Mutational analysis of a nanobody designed against Buchnera aphidicola YbeY

The target was the rRNA maturation RNase YbeY from Buchnera aphidicola: MKNLNLNLQIVCMNRNSIPKRKDFILWLKTIYKEKKFIEITIRIVDKPEIHNLNYLYRKKNKPTNILSFSYFNKNKKNKSCFLGDLIACTEIIEEEAKIQKKSINSHWAHIIIHGGLHLLGFNHLKYNERKKMENLETKCLLSLGFEKPYNINQ

The starting binder was a 121-residue nanobody (VHH): QVQLQESGGGLVQAGGSLRLSCAASGRTSGLILMGWYRQAPGKERELVATIRLFGTTNYADSVRGRFTIARDNAKNTVYLQMNSLNPEDTAVYYCNALAAGEFPSEEYDYWGQGTQVTVSS

Co-folded model of the target and the binder:
Amino acid sequence: MKNLNLNLQIVCMNRNSIPKRKDFILWLKTIYKEKKFIEITIRIVDKPEIHNLNYLYRKKNKPTNILSFSYFNKNKKNKSCFLGDLIACTEIIEEEAKIQKKSINSHWAHIIIHGGLHLLGFNHLKYNERKKMENLETKCLLSLGFEKPYNINQ
Amino acid sequence: QVQLQESGGGLVQAGGSLRLSCAASGRTSGLILMGWYRQAPGKERELVATIRLFGTTNYADSVRGRFTIARDNAKNTVYLQMNSLNPEDTAVYYCNALAAGEFPSEEYDYWGQGTQVTVSS
Repeated sequence: MKNLNLNLQIVCMNRNSIPKRKDFILWLKTIYKEKKFIEITIRIVDKPEIHNLNYLYRKKNKPTNILSFSYFNKNKKNKSCFLGDLIACTEIIEEEAKIQKKSINSHWAHIIIHGGLHLLGFNHLKYNERKKMENLETKCLLSLGFEKPYNINQ
Repeated sequence: QVQLQESGGGLVQAGGSLRLSCAASGRTSGLILMGWYRQAPGKERELVATIRLFGTTNYADSVRGRFTIARDNAKNTVYLQMNSLNPEDTAVYYCNALAAGEFPSEEYDYWGQGTQVTVSS
């Protein structure tokens, strides 16, 4: 089994719903099954920070639940590891879980697996890419004992 | 587009120090990673050091403890402080930057022209 190095940065004010480090590692390991060293940063922020990042890097003037910055194309030969940054907004994840009537832990797991797949180069801009990504998300969540994340496609 | 300009290379005696600089210009607001690679004659280009969006650094084992990467966000400049140099550090050093695209999982590489570092014994 190869190491997953998680750099966890918690900089948000409200920490009530934040999963433990071991939960993030467990979820990410369902995605990264190869025998390679992997390093990932998860930064957990409030709405103003993720709003600014979403505007600055994605040109969308609104907050979002997660941003993914991948080094996949740079390390496509997988010589070192998939290095990437996930920036998640705890407030939005909490709001979405309530609206979608999901447990907070189930929704966190879904969002982190979704972002992790982006770090591997998956995308959901085209129908076939979206279906492939959704199938992987569902497989990973079911293997962890969570419900299907059916509402992602609506 | 992003343009990268290296400076600070040259000839130095073993045990000495050099500081490389790389200034980024153009559309620099989208840079998520900056770093240094090197290529010695007859060898493949290899990673030396990187600095990520939120300050996390990574170093090749051969330079860990001797080299330090840092960046100045106000000047869009990354530095490589190289201490305790030995002849095996002789190479062309290339600045590298990775820019995020507008869509997830889109990234674009930019490279400088390189600066020669020569360490004499």

The site combined a hydrophobic surface (target Leu53, Tyr57, Phe69, Tyr71 and Ile87), the charged target residues Glu39, Arg43, Arg58 and Lys74, and a helix and loop segment from His118 to Leu125. In the starting design, binder Ile32 and Leu33 of CDR1 and Leu53 and Phe54 of CDR2 covered the hydrophobic surface, while binder Tyr37, Asn96 and Asp109 surrounded target Lys74. CDR3 also reached the His118 segment.

Residues are numbered sequentially along each chain, without an antibody scheme. All structures and binding effects were computed rather than measured, and the predictions may be mistaken. Each variant was made from, and compared with, the best design so far, termed the incumbent.

1. The G101D and E107T variant was predicted to bind far more weakly than the starting design. Binder Gly101 had made a backbone hydrogen bond to target Arg58, and binder Glu107 had hydrogen-bonded to target Asn73. The variant could not be placed reliably, so its contacts were unknown. Glycine may have allowed a loop shape that aspartate disfavors, but the mutations were not separated.

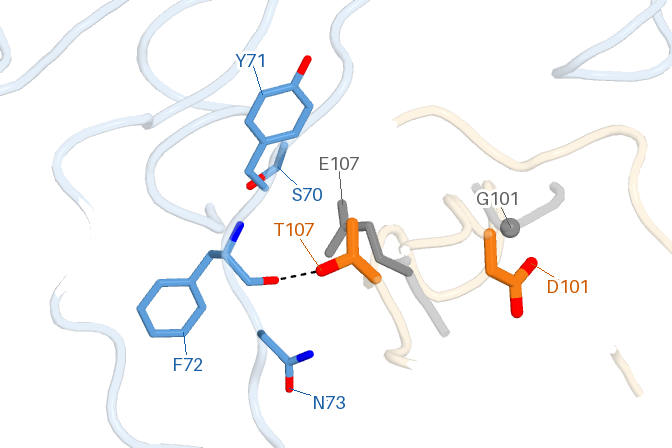
E107T and G101D near target Ser70, Tyr71, Phe72 and Asn73, with old side chains gray, new ones orange and target residues blue. These views use one predicted model apiece and draw its polar contacts as dashes; some don't hold up in repeat predictions, and the text doesn't count them.

2. Combining N96G with G101D was predicted to destabilize the complex severely, and no dependable pose emerged. Glycine removed the amide through which binder Asn96 had hydrogen-bonded to target Lys74. The recurrence of G101D cast suspicion on that mutation, although losing the amide could also have accounted for the result.

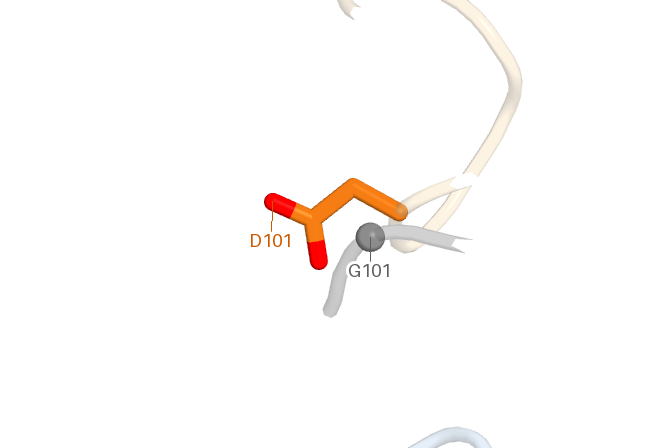
G101D, with no target residue close enough to be drawn.

3. With R52K and P104W, predicted binding was much weaker. Binder Arg52 had formed a salt bridge with target Glu39 and rested against target Tyr71, while binder Pro104 had met target His118. Lysine kept the charge with less reach, and tryptophan replaced a compact ring with a bulky one. Without a trustworthy pose, neither could be singled out.

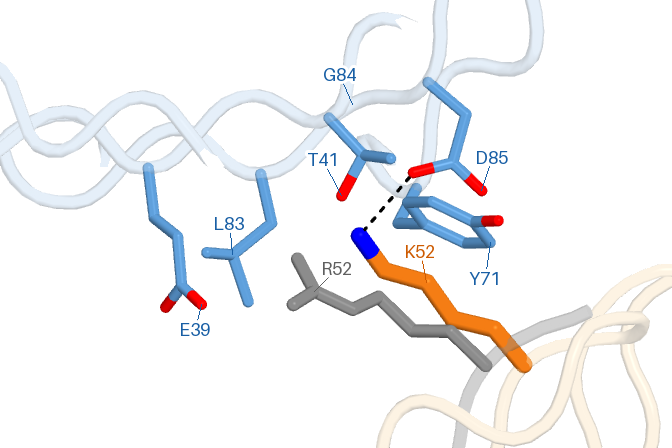
R52K beside target Glu39, Thr41, Tyr71 and Asp85.

4. The L31D and E102Y variant was inferior by the score. Binder Leu31 had only grazed target Tyr57, and binder Glu102 had lain at the edge of target Tyr57, Arg58 and Lys59. These marginal contacts did not explain the loss, and the new binding geometry was uncertain.

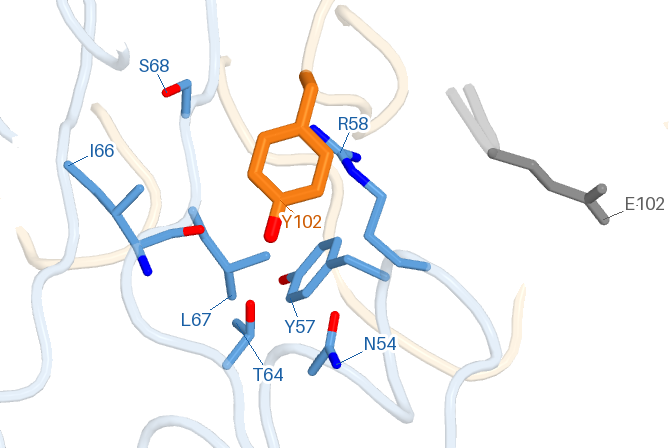
E102Y laid onto the earlier design's pose, near target Asn54, Tyr57, Arg58 and Ser68.

5. E102W with S105K gave a variant predicted to bind far more weakly, with no well-defined orientation. Binder Ser105 had hydrogen-bonded to the backbone of target His118 and sat against target Gly121. So close an approach to the main chain plausibly suited a small hydroxyl better than a long lysine, though the tryptophan may also have contributed.

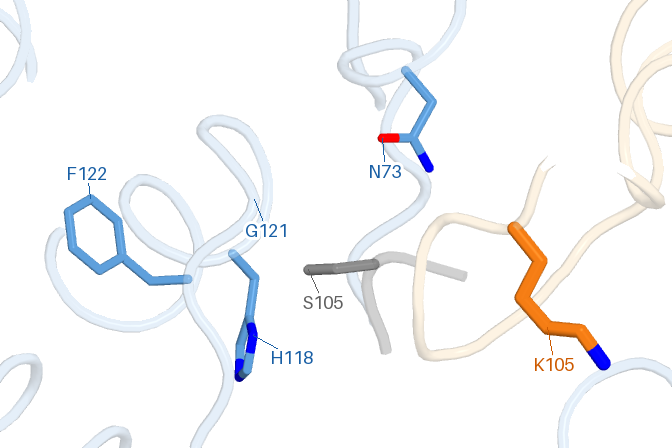
S105K laid onto the earlier design's pose, near target Asn73, His118, Gly121 and Phe122.

6. R27D and G101M together were predicted to destabilize the complex, and the variant's placement was unresolved. Binder Arg27 had made no persistent target contact, whereas Gly101 had bonded to target Arg58. Every replacement of this glycine had accompanied a loss, suggesting a need for its small size or backbone freedom, although none was tested alone.

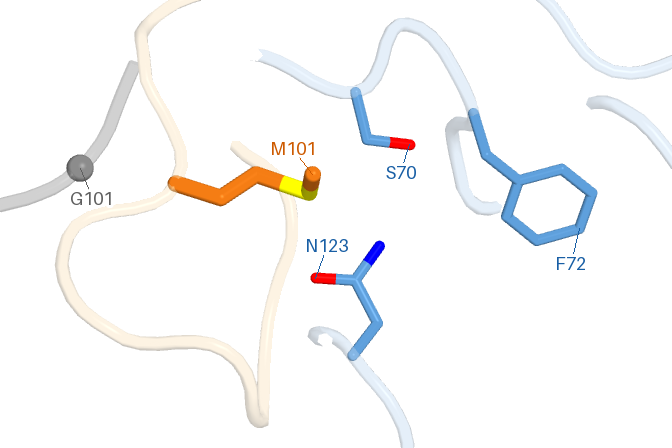
G101M with target Ser70, Phe72 and Asn123.

7. F54L with D109W left predicted binding essentially unchanged, and the incumbent was retained. Binder Leu54 kept the phenylalanine's contacts with target Arg43 and Ile87, lost target Leu53, and added packing against target Thr41 and Asp85 and a backbone hydrogen bond to Gln9. Binder Trp109 gave up the salt bridge to target Lys74 and merely brushed Phe72. Binder Ser29 and Thr56 gained hydrogen bonds to target Lys59 and Thr41, respectively, while CDR3 lost contacts with target His118 and Asn73. Gains and losses apparently cancelled.

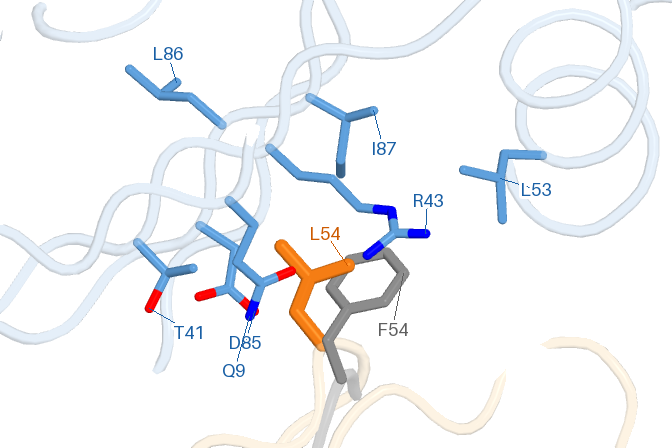
F54L among target Gln9, Thr41, Arg43, Leu53, Asp85 and Ile87.

8. The F54W and E107D variant was far inferior by the score and yielded no credible pose. Binder Phe54 had lain among target Arg43, Leu53 and Ile87, a space that may have accepted leucine but not the larger indole. Shortening binder Glu107 could also have broken its hydrogen bond to target Asn73.

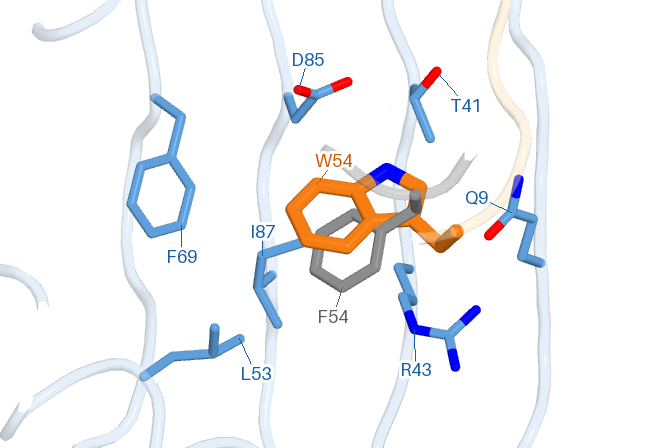
F54W among target Arg43, Leu53, Phe69 and Ile87.

9. Predicted binding was much weaker with L33Y and E102Y. Binder Leu33 had nestled against target Tyr71 and Lys74, where tyrosine may have been too large, though the model was too uncertain to show this. Aromatic residues at binder position 102 had also accompanied the losses in variants 4 and 5.

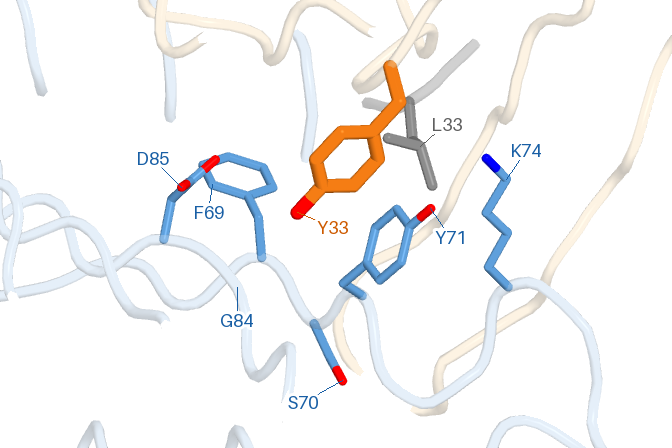
L33Y near target Phe69, Tyr71, Lys74 and Asp85.

10. The R52G and F103Y variant was predicted to bind far more tightly and became the incumbent. Binder Gly52 surrendered the salt bridge to target Glu39 and only skimmed Tyr71 and Phe82. However, binder Leu33 now met target Phe82, and binder Phe54 gained a backbone hydrogen bond to target Gln9 and contact with Asp85. Binder Tyr103 still leaned on target Leu125 and added a backbone hydrogen bond to Arg58, while binder Ser105 and Glu107 lost their bonds to target His118 and Asn73. Removing the long arginine may have let CDR2 settle against the target's strands, but the gain belonged to the pair.

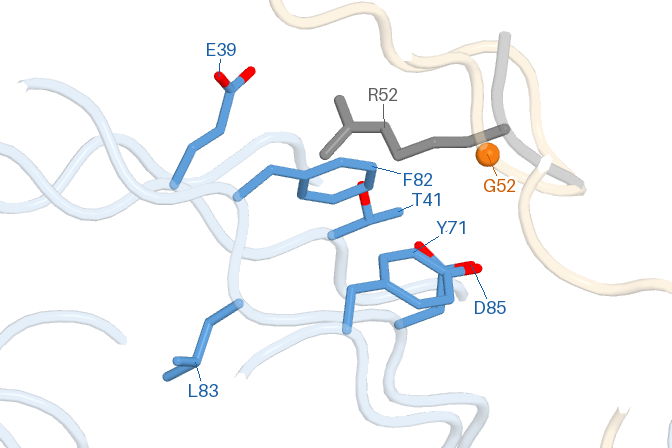
R52G near target Glu39, Tyr71, Phe82 and Asp85.

11. Adding L31I and L98W to this incumbent was predicted to destabilize the complex greatly. Local contacts changed little: binder residue 31 still grazed target Tyr57, and residue 98 still lay against target Tyr71 and Lys74. Elsewhere, binder Thr56 and Ala100 lost their packing with target Phe82 and Phe69, and binder Tyr103 lost its bond to target Arg58. The bulky tryptophan may have displaced other parts of the interface.

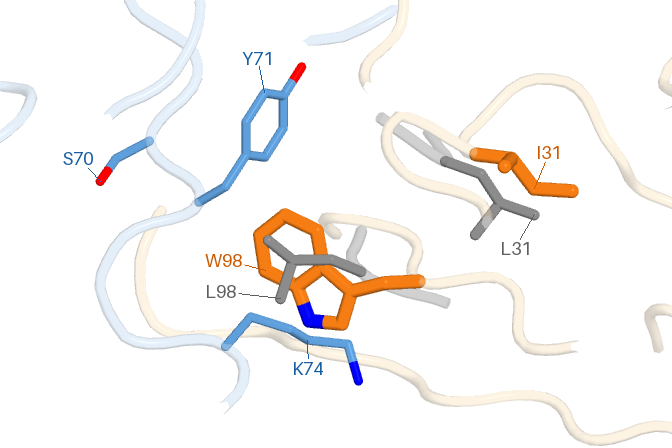
L98W and L31I, with target Ser70, Tyr71 and Lys74.

12. The N96D and P104L variant was predicted to bind more weakly. Binder Asp96 turned the hydrogen bond with target Lys74 into a salt bridge, and binder Glu107 regained its bond to target Asn73. Binder Leu104, however, left target His118 for Tyr57, Arg58 and Phe69. Binder Tyr103 lost target Arg58 and Leu125, and binder Ile32 lost a backbone hydrogen bond to target Tyr71. A rearranged CDR3 probably outweighed any benefit of the new charge pair.

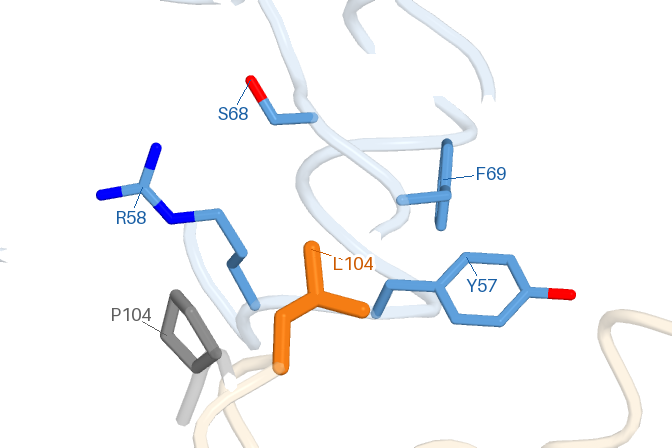
P104L near target Tyr57, Arg58, Ser68 and Phe69, with the old binder laid onto the new pose.

13. S29G with E102R was superior by the score, and both mutations were carried forward alongside R52G and F103Y. Both positions stayed peripheral, binder Gly29 near target Leu56 and Tyr57, and binder Arg102 near target Tyr57, Arg58 and Lys59. Binder Leu31 gained a backbone hydrogen bond to target Tyr57, while binder Leu33 lost contact with target Lys74. Glycine may have let CDR1 adjust to form that bond. The contacts did not explain why arginine was accepted beside basic target residues.

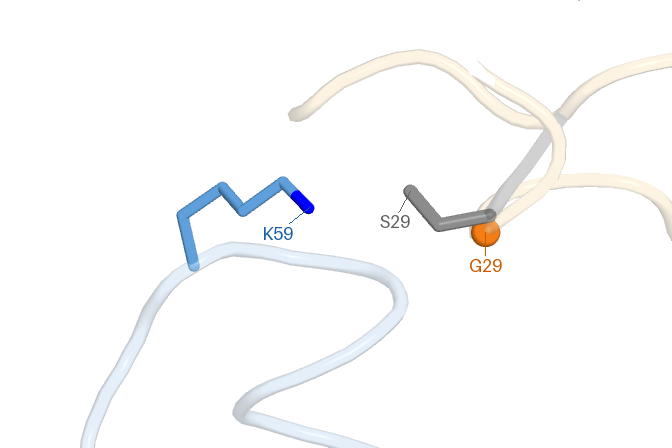
S29G beside target Lys59.

14. With Y103P and E107Y, predicted binding was weaker than for the new incumbent. Binder Tyr107 packed against target Ser70 and hydrogen-bonded to its backbone, but binder Pro103 no longer reached target Leu125. Binder Pro104 shifted from target His118 to Arg58, and binder Gly101 and Ser105 lost hydrogen bonds to target Arg58 and Gly121. Consecutive prolines may have forced the loop into a less complementary shape.

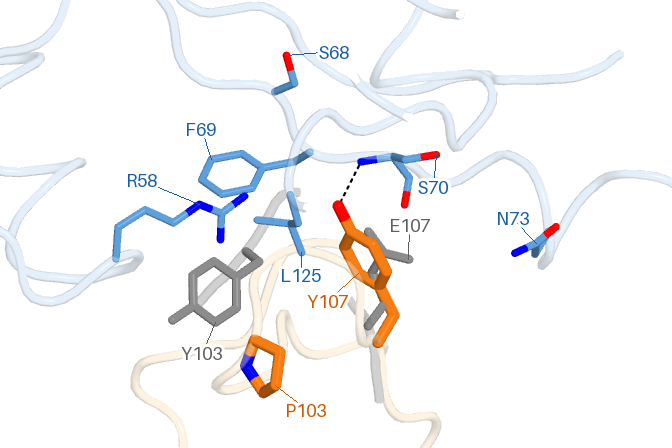
E107Y and Y103P, with target Arg58, Ser70, Asn73 and Leu125.

15. G30P and R102T were together predicted to destabilize the complex. Binder Pro30 and Leu98 gained packing against target Tyr57 and Tyr71, respectively, and binder Thr102 kept the arginine's glancing contacts. Yet binder Leu31 and Ser105 lost their hydrogen bonds to target Tyr57 and Gly121, and binder Thr56 parted from target Glu39. Stiffening CDR1 may have cost more than the added packing returned.

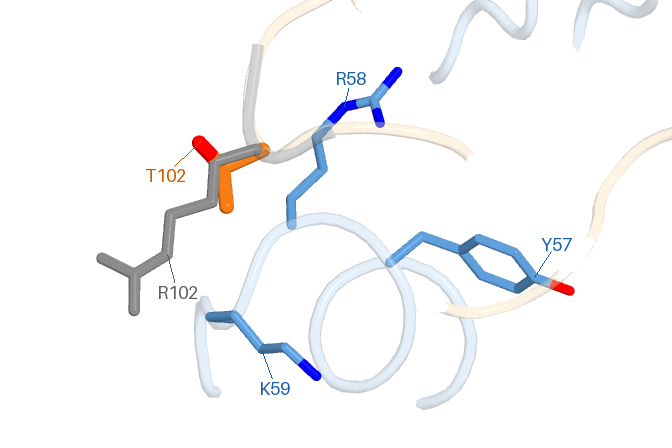
R102T beside target Tyr57, Arg58 and Lys59.

16. The G29I and P104L variant was inferior by the score. Binder Ile29 made firmer contact with target Leu56, but the bond between binder Leu31 and target Tyr57 again disappeared, consistent with a role for glycine in CDR1. Binder Leu104 stayed on target His118 without the backbone hydrogen bond to Asn123 seen with proline. Binder Tyr103 lost target Leu125 and binder Ser105 its bond to target Gly121, suggesting, as in variant 12, that Pro104 positioned its neighbors.

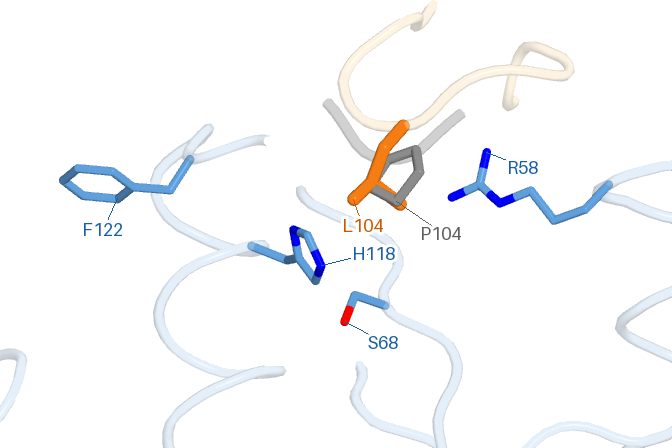
P104L near target Arg58, Ser68, His118 and Phe122.

17. The F54D and N96K variant was predicted to bind far more weakly and could not be positioned with confidence. Aspartate put a negative charge where binder Phe54 had lain against target Arg43, Leu53, Asp85 and Ile87, and lysine put a positive one where binder Asn96 had bonded to target Lys74. Lost hydrophobic packing and like-charge repulsion were both plausible causes.

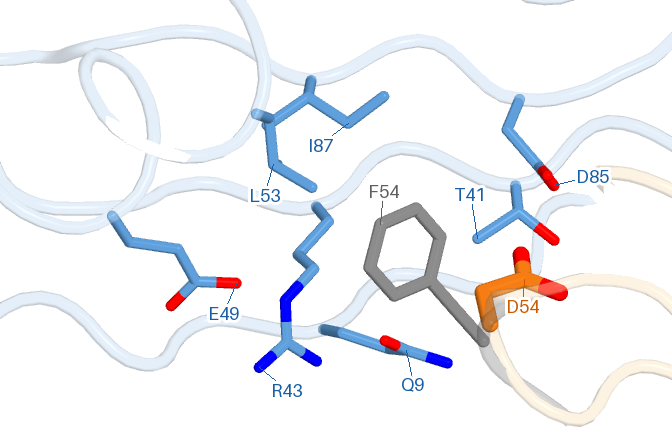
F54D laid onto the earlier design's pose, among target Gln9, Arg43, Leu53, Asp85 and Ile87.

The best design was variant 13, carrying S29G, R52G, E102R and F103Y. Its interface was modelled with confidence, and it was predicted to bind far more tightly than the starting design.

Its sequence was: QVQLQESGGGLVQAGGSLRLSCAASGRTGGLILMGWYRQAPGKERELVATIGLFGTTNYADSVRGRFTIARDNAKNTVYLQMNSLNPEDTAVYYCNALAAGRYPSEEYDYWGQGTQVTVSS

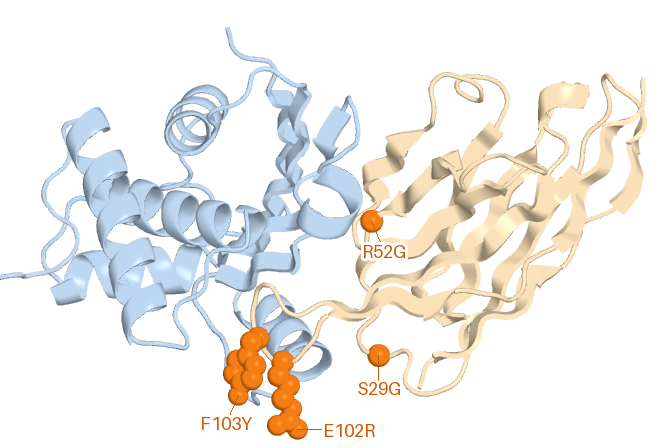
The whole final complex, with the target pale blue, the binder pale orange and side chains that differ from the start as orange spheres.

Overall, the predictions favored moderately sized hydrophobic side chains at the center of the interface: binder Ile32, Leu33, Leu53 and Ala100 over target Tyr57, Phe69 and Tyr71, and phenylalanine, or possibly leucine, at binder position 54 against target Arg43 and Ile87. Target Lys74 was held by packing from binder Tyr37 and Leu98 and by the polar partners Asn96 and Asp109. In CDR3, the favored arrangement set binder Gly101 against target Arg58, followed by an aromatic residue at 103, proline at 104 and serine at 105 along the target's His118 to Leu125 segment.

The predictions also favored glycine at binder positions 29, 30 and 52, and accepted arginine at 102. They disfavored larger aromatics at 33, 54, 98 and 102, like charges facing target Lys74 or Asp85, and replacement of binder Gly101 or Pro104. Because all mutations came in pairs, these preferences remained inferences, but a new local contact repeatedly failed to improve predicted binding when backbone hydrogen bonds were lost elsewhere.